# Side-chain variants of an antibody Fv against a putative Fis-like DNA-binding protein

Target, a putative Fis-like DNA-binding protein from Pseudomonadota: MAKSGGKKAPQKKQIKKSAESISHCVERALDNYFEDMDGHDPANIYELVLSQTEKPMLEVVLRQAQGNITKSAEILGINRATLRKKLKKYDLE

Starting Fv: VH: QVQLVQSGAEVKKPGASVKVSCKAFGYTFTSIALHWVRQAPGQGLEWVGWINPKKGKTRYAQKFQGRVTMTRDTSISTAYMELSRLRSDDTAVYYCARLALGGNDKGDSWGQGTMVTVSS VL: DIQMTQSPSSVSASVGDRVTIACQASQEIVDMFNWYQQRPGKAPQLLIYAASNLASGVPSRFSGSGSGTDFTLTINSLQPEDFATYYCQQYAFLPLTFGGGTKLEIK

The predicted pose of the binder on its target:
């Protein structure tokens, strides 16, 4: 769905206006990344994308749950042990 | 075996331009980007930009946008960096480099550096 | 831009000592991270690539560790030729950015 009209300022040229889906954001970021690294052999793209999306997802959910790990796991739909492992990976505990 | 050979030192006045050359030996010049990195005396390393030698595409660090132009001549395997409207804080050694920016063990190669001194 | 914060800015040590240099990225870069050694009057030279792999010809007393945002270079049993300046550098995103450097001096 596209939003009509906005300004975001300016961020014209672009397309915002509407809420952009998470999948579209990832696609656009990766297209830019491959353009920037033209001429090099990129590696670890899977982990780059995972960490760039997973860490902020965890941060937002922790904030919504006011730091409560059990509540955060419920919101994320994963068990508490799995959540603790991920929080350790990103130094969020 | 890979070697990058740069042009000699330059002394310039503020407001002038400088063009530094970097000739590549021992690898296919068009196969990988060539980077330019500078280092002011006693200071750290600062990325200036890169050029794709095959396509001529460039990307520059924001602070140099509008003052730097990177070009190349593939027939003589040579890259160039031109910096205009020089100021005293552009005084630095300018390196061209083929960098190792991946998960493989291909090593890096740096030119010997070109000292550019900007003084009145 | 990704800021690379390197510490300490200098360290004095004796031959045979163990030295650890830290570098922190302002956002996640996985292992897209290199260490360089620069001897006085010379160009930088790759020391560690992809956070933890020794570049060709680098002695095993050097090691790199870390992933994500926090990275460490360790030099075990310092030798006279190790007195140089060390730089970290990220390549996950343009512009490429370097740490401010750590000058290792003989005590």
């Amino acid at each position: 769905m596209a939003k009509s009209g906005g300004k975001k300022a300016p961020q014209k040229k672009q397309i915002k206006k509407s809420a952009e889906s998470i999948s579209h954001c990832v696609e656009r970021a990766l297209d830019n990344y491959f353009e920037d690294m033209d001429g090099h052999d990129p590696a670890n793209i899977y982990e780059l994308v995972l960490s760039q999306t997973e860490k902020p997802m965890l941060e937002v959910v922790l904030r919504q749950a006011q730091g409560n790990i059990t509540k955060s796991a419920e919101i994320l739909g994963i068990n508490r042990a799995t959540l603790r492992k991920k929080l350790k990976k990103y130094d969020l505990e | 075996q890979v070697q990058l050979v740069q042009s000699g030192a330059e002394v310039k006045k503020p407001g002038a331009s400088v063009k530094v050359s970097c000739k590549a030996f021992g690898y296919t010049f068009t196969s990988i980007a060539l980077h330019w990195v500078r280092q002011a005396p006693g200071q750290g390393l600062e990325w200036v930009g890169w050029i794709n030698p095959k396509k001529g595409k460039t990307r520059y660090a924001q602070k140099f946008q509008g003052r730097v132009t990177m070009t190349r001549d593939t027939s003589i395997s040579t890259a160039y960096m031109e910096l205009s409207r020089l100021r005293s804080d552009d005084t630095a050694v300018y390196y061209c480099a083929r960098l190792a920016l991946g998960g493989n063990d291909k090593g890096d190669s740096w030119g010997q550096g070109t000292m550019v001194t900007v003084s009145s | 831009d990704i800021q690379m914060t390197q510490s300490p800015s200098s360290v004095s040590a004796s031959v045979g000592d163990r030295v650890t240099i830290a570098c922190q990225a302002s956002q996640e870069i996985v292992d897209m991270f290199n260490w360089y050694q620069q001897r006085p009057g010379k160009a930088p030279q790759l020391l560690i690539y992809a956070a933890s792999n020794l570049a060709s010809g680098v002695p095993s007393r050097f090691s790199g560790s870390g992933s994500g945002t926090d990275f460490t270079l360790t030099i075990n049993s310092l030798q006279p030729e190790d007195f140089a300046t060390y730089y970290c550098q990220q390549y996950a995103f343009l512009p490429l950015t370097f740490g401010g450097g750590t000058k290792l001096e003989i005590k």

The site had an acidic side and a more hydrophobic one. On the former, heavy-chain Lys57, Arg59 and Lys55 formed salt bridges with target Glu35, Asp36 and Asp38, respectively, where a helix gives way to a loop. Heavy-chain Ile32, His35 and Leu101 met that loop's His40. On the latter, light-chain Val30, Met32 and Phe93 gathered around Leu48 in the target's next helix.

All structures and binding outcomes were computed rather than measured. Residues are numbered sequentially along each chain. Each mutant was built from and compared with the baseline, the best design up to that point.

## 1. Heavy-chain Arg59→Thr/Asn104→Ser, light-chain Val30→Tyr

With these swaps, predicted association with the target deteriorated. Heavy-chain Arg59 had paired with target Asp36, heavy-chain Asn104 had grazed target Asp41, and light-chain Val30 had rested against target Glu47 and Leu48. The mutant could not be placed reliably, so lost charge pairing and crowding by tyrosine remained conjectures.

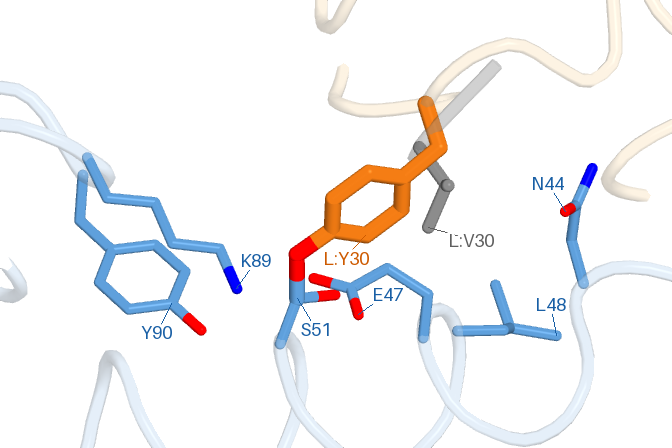
Light-chain Val30→Tyr, with the old side chain gray, the new one orange, and target residues, including Glu47 and Leu48, blue. These views use one predicted model apiece and draw its polar contacts as dashes; the text counts only contacts that most of the models share.

## 2. Light-chain Phe93→Leu

Edited in this way, the Fv was predicted to bind about as strongly. Phenylalanine had lain against target Leu48 and Gln52, whereas the smaller leucine found no lasting partner. Heavy-chain Leu101 gained contact with target Met37. The ring appeared dispensable.

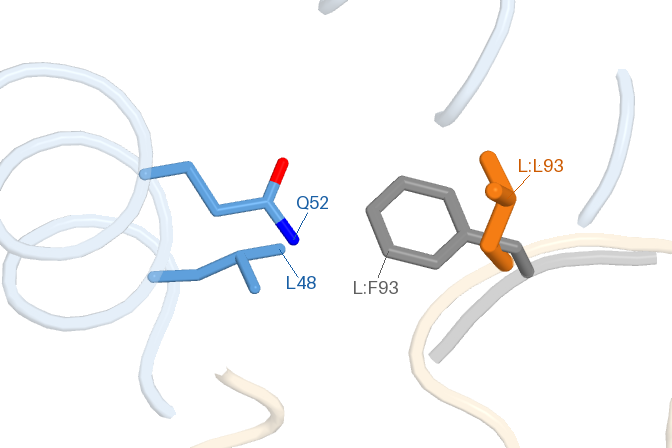
Light-chain Phe93→Leu beside target Leu48 and Gln52.

## 3. Heavy-chain Lys57→Thr/Arg59→Tyr/Lys106→Phe

This mutant's modelled binding paralleled the baseline's. The salt bridges to target Glu35 and Asp36 disappeared, as did a faint contact with target Asp41. However, the tyrosine leaned on target Asp36, and heavy-chain Trp50 met target Met37 and His40. New packing may have offset the lost charge pairs.

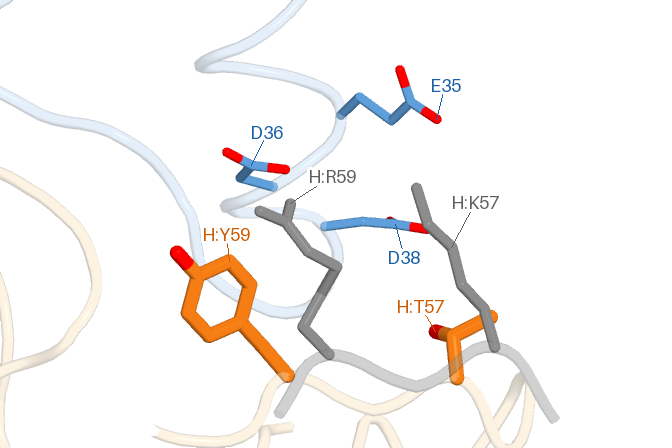
Heavy-chain Lys57→Thr/Arg59→Tyr beside target Glu35, Asp36 and Asp38.

## 4. Heavy-chain Ala33→Ile/Lys55→Leu/Arg59→Gly

By the model's reckoning, this mutant was a weaker binder than the baseline. Ala33 had skimmed the target loop from Asp38 to His40, while the lysine and arginine had paired with target Asp38 and Asp36. No dependable complex emerged, but removing positive charge opposite an acidic patch was a plausible cause.

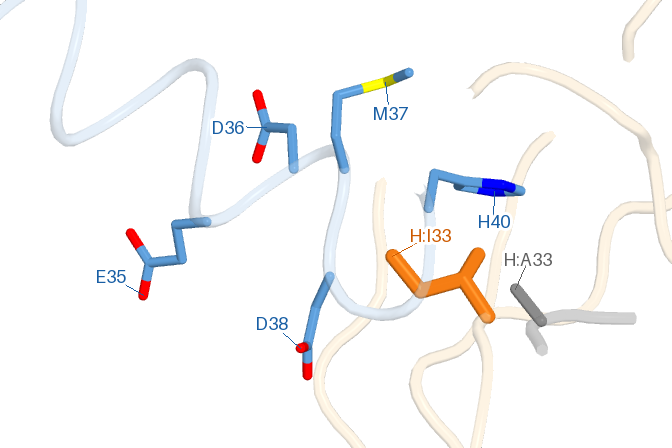
Heavy-chain Ala33→Ile near target Met37, Asp38 and His40.

## 5. Light-chain Asp31→Asn

Carrying this swap, the Fv formed a predicted interaction that roughly matched the baseline's. The amide retained the carboxylate's hydrogen bond to target Asn44, suggesting that this contact needed no charge.

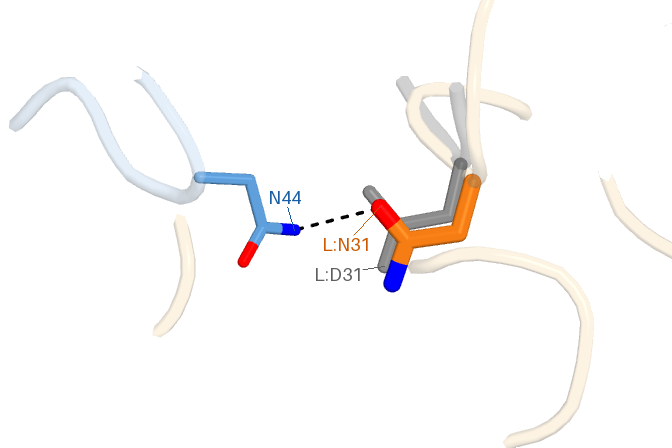
Light-chain Asp31→Asn beside target Asn44.

## 6. Heavy-chain Leu34→Ile/Asn104→Lys

With this pair, computed association seemed to hold. Neither residue at position 34 engaged the target steadily, and the lysine, despite its complementary charge, lost asparagine's marginal contact with target Asp41. Heavy-chain Arg59 added a salt bridge to target Glu35 without evident benefit.

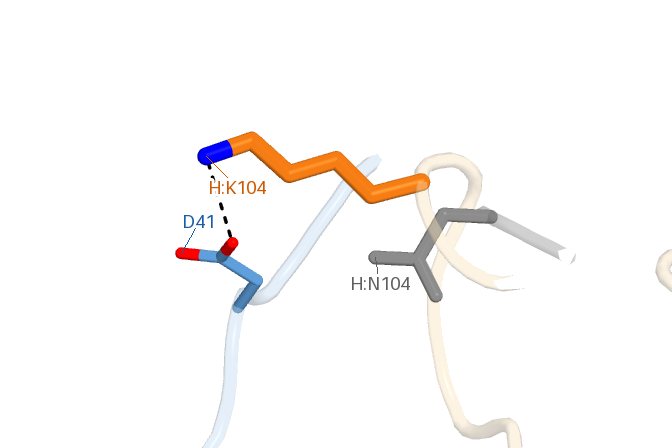
Heavy-chain Asn104→Lys near target Asp41.

## 7. Heavy-chain Ala33→Val, light-chain Ala92→Asn

So edited, the Fv was expected to bind about as strongly as before. Both alanines had only brushed the target. The valine made a main-chain hydrogen bond with target Asp38, the asparagine bonded to target Gln52, and light-chain Asp70 no longer lay near the like-charged target Asp91. These apparently favorable changes did not explain the level outcome.

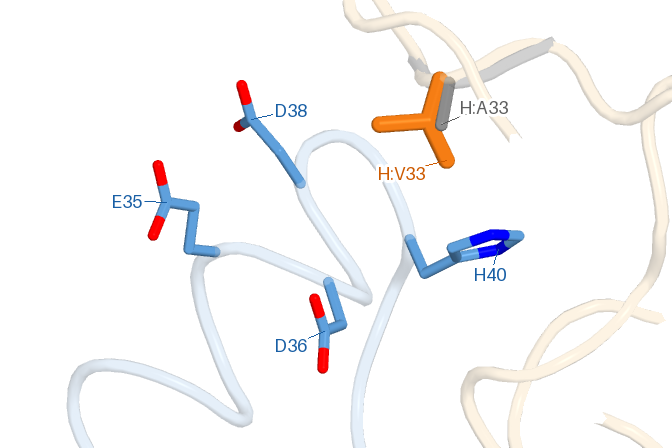
Heavy-chain Ala33→Val near target Asp38 and His40, with the old binder superimposed on the new pose.

## 8. Heavy-chain Ile32→Thr

This mutant's predicted binding kept pace with the baseline's. Isoleucine had packed against target His40, whereas the smaller, polar threonine only grazed target Gly39. New packing between heavy-chain Lys55 and target Asp38 may have compensated.

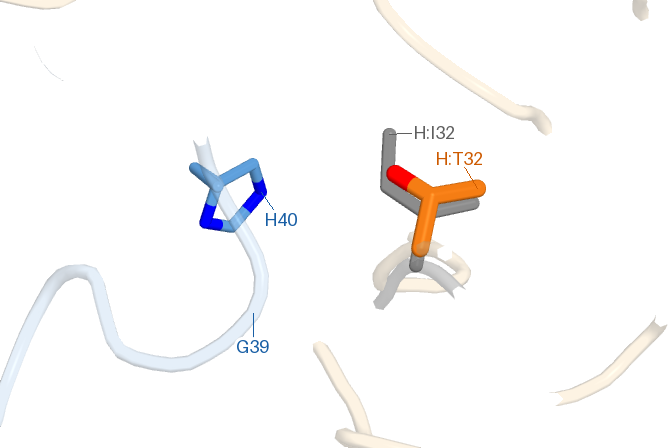
Heavy-chain Ile32→Thr beside target Gly39 and His40.

## 9. Heavy-chain Thr28→Asn

The model judged this mutant about as good a binder as the baseline. Neither polar side chain made sustained contact with the target. The starting Fv thus remained the baseline.

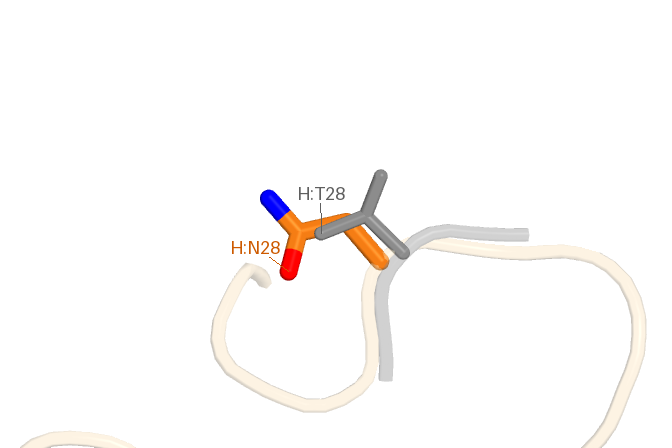
Heavy-chain Thr28→Asn, with no target residue near enough to draw.

## 10. Heavy-chain Gly103→Lys, light-chain Met32→Phe/Leu94→Phe

Carrying these swaps, the Fv formed a far stronger predicted interaction and became the new baseline. Light-chain Phe32 kept methionine's contacts with target Asn44 and Leu48 and extended them to Tyr33 and Ile45. Light-chain Phe94 covered target Tyr33 and Met37 as well as Asp36, which leucine had already reached. Heavy-chain Lys103, like the glycine, only skirted target Ala43.

Elsewhere, heavy-chain Arg59, Leu101 and Asn104 engaged target Glu35, Met37 and Asp41, respectively. The broad, rigid rings probably suited the hydrophobic surface spanning the target's helices, although no swap was tested alone.

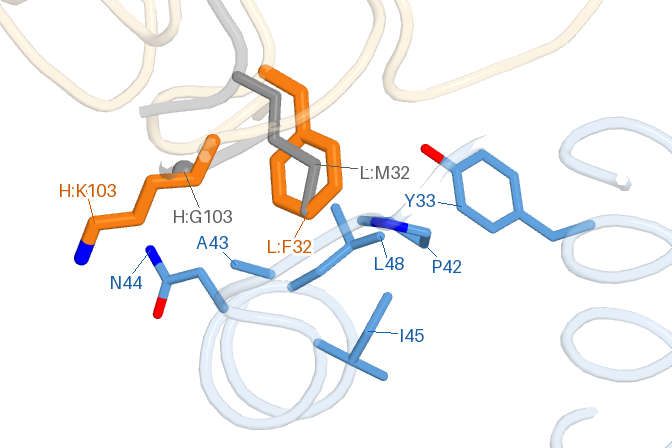
Light-chain Met32→Phe and heavy-chain Gly103→Lys near target Tyr33, Ala43, Asn44, Ile45 and Leu48.

## 11. Light-chain Glu28→Leu/Asp31→Asn

With these swaps, modelled association appeared unchanged, and the baseline stood. Glu28 had rested on target Ser51, while leucine lay against target Tyr90 instead, perhaps an even trade. Asparagine again preserved the hydrogen bond to target Asn44.

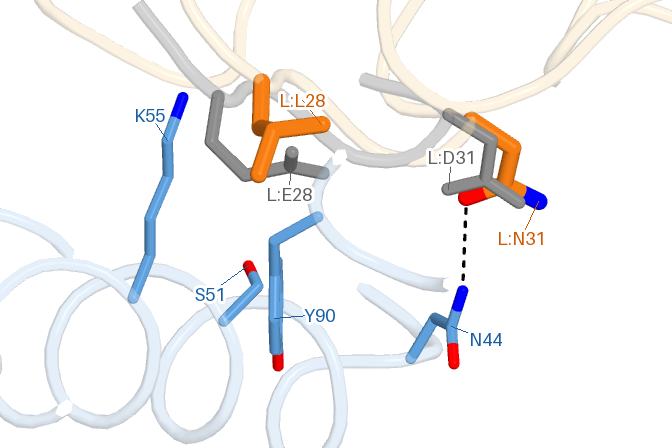
Light-chain Glu28→Leu/Asp31→Asn near target Asn44, Ser51 and Tyr90.

## 12. Light-chain Val30→His/Asp31→Ser

After these swaps, the Fv was predicted to bind far less strongly. Valine had covered target Glu47 and Leu48, and aspartate had bonded to target Asn44. Histidine may have been too bulky or polar, or serine too short, but the mutant's placement was too uncertain to tell.

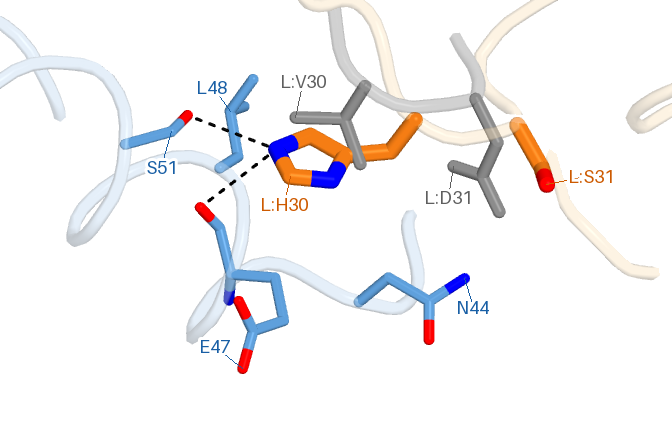
Light-chain Val30→His/Asp31→Ser near target Asn44, Glu47 and Leu48.

## 13. Heavy-chain Leu99→Ser

This mutant underperformed the baseline in computed binding. Leucine and serine alike scarcely reached target His40, so direct contact did not explain the decline. Despite new packing elsewhere, heavy-chain Arg59 lost its salt bridge to target Glu35, and heavy-chain Asn104 its hydrogen bond to target Asp41. Leucine may have supported the shape of its own loop, CDR-H3.

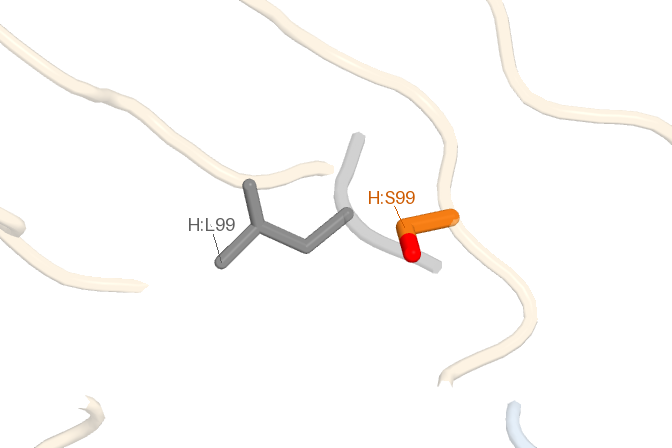
Heavy-chain Leu99→Ser, with no target residue within drawing range.

## 14. Light-chain Glu28→His/Phe93→Ser

By the model's estimate, this mutant was a stronger binder, and it became the baseline. Histidine kept the contact with target Ser51, added packing against target Tyr90 and made a backbone hydrogen bond to target Gln52. Serine gave up phenylalanine's contact with that glutamine and merely brushed target Tyr33, while heavy-chain Trp50 gained a hydrogen bond to target Asp36.

Leucine had reached target Tyr90 without benefit in mutant 11, so holding Ser51 at the same time may have mattered. The serine's contribution could not be separated out.

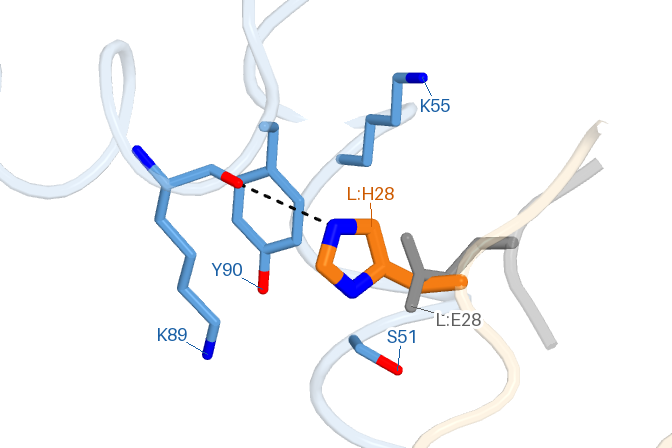
Light-chain Glu28→His near target Ser51 and Tyr90.

## 15. Heavy-chain Ile32→Phe/Arg59→Thr

Carrying this pair, the Fv formed a far weaker predicted interaction than the baseline did. Isoleucine had fitted against target Gly39 and His40, but phenylalanine only skimmed Gly39. Threonine replaced arginine's salt bridges to target Glu35 and Asp36 with a hydrogen bond to Asp36. Since mutant 8 had tolerated losing the isoleucine's packing, arginine seemed the costlier loss, though a poorly accommodated ring could also have contributed.

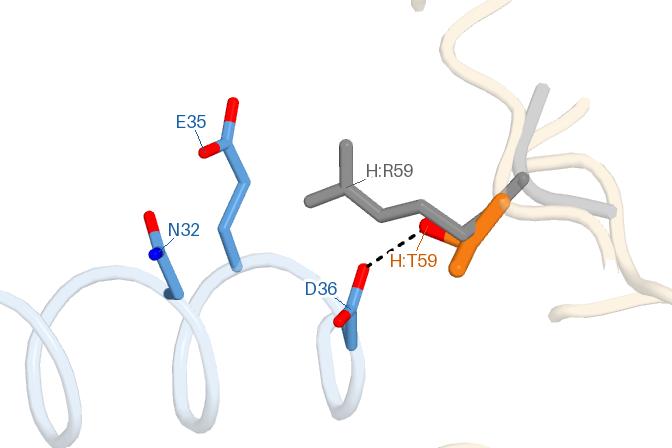
Heavy-chain Arg59→Thr beside target Asn32, Glu35 and Asp36.

## 16. Heavy-chain Ala33→Gln

With this swap, predicted association improved, and the mutant became the baseline. Alanine had hardly reached target Asp38. Glutamine lay against it, shared a main-chain hydrogen bond with it, and bonded to the backbone of target Glu35. Heavy-chain Arg59 and Lys103 also gained bonds to the target backbone at Asn32 and Asp41, respectively. Valine had made the same main-chain bond without benefit in mutant 7, so glutamine's reach and polar tip probably made the difference.

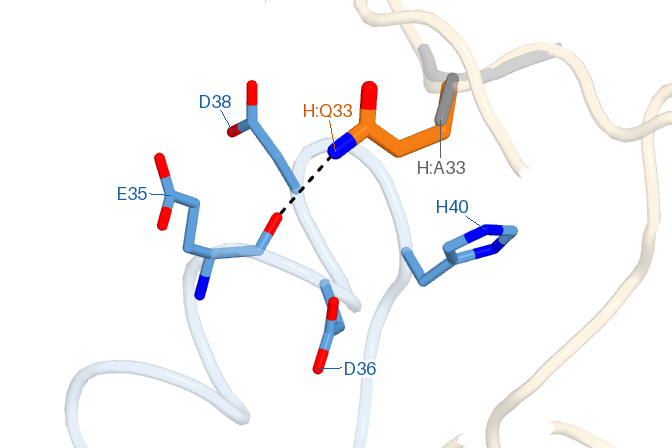
Heavy-chain Ala33→Gln near target Glu35 and Asp38, with the old binder superimposed on the new pose.

## The resulting design and the target's preferences

Mutant 16 was the best overall, with a confidently modelled interface and far stronger predicted binding than the starting Fv. It carried heavy-chain Ala33→Gln/Gly103→Lys and light-chain Glu28→His/Met32→Phe/Phe93→Ser/Leu94→Phe.

Final Fv: VH: QVQLVQSGAEVKKPGASVKVSCKAFGYTFTSIQLHWVRQAPGQGLEWVGWINPKKGKTRYAQKFQGRVTMTRDTSISTAYMELSRLRSDDTAVYYCARLALGKNDKGDSWGQGTMVTVSS VL: DIQMTQSPSSVSASVGDRVTIACQASQHIVDFFNWYQQRPGKAPQLLIYAASNLASGVPSRFSGSGSGTDFTLTINSLQPEDFATYYCQQYASFPLTFGGGTKLEIK

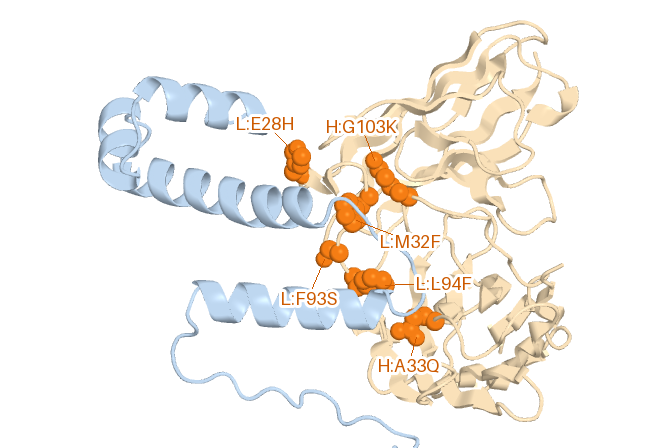
The final complex, with the target pale blue, the binder pale orange and side chains differing from the start as orange spheres.

On the light chain, the predictions favored designs with aromatic rings at 32 and 94, over target Tyr33, Met37, Ile45 and Leu48, and histidine at 28, against target Ser51 and Tyr90, although each arrived with other swaps. These designs kept a compact hydrophobe at light-chain 30 and a hydrogen-bonding partner for target Asn44 at light-chain 31, where aspartate or asparagine served.

On the heavy chain, they favored glutamine at 33 to reach the target backbone, leucine at 99, and a large side chain at 59, where arginine paired with the target's acids and tyrosine was tolerated. Heavy-chain Ile32, His35 and Leu101 continued to hold target His40.

The predictions argued directly against serine at heavy-chain 99. With less certainty, because the swaps came in combination, they also disfavored threonine or glycine at heavy-chain 59 and bulky rings at light-chain 30 or heavy-chain 32.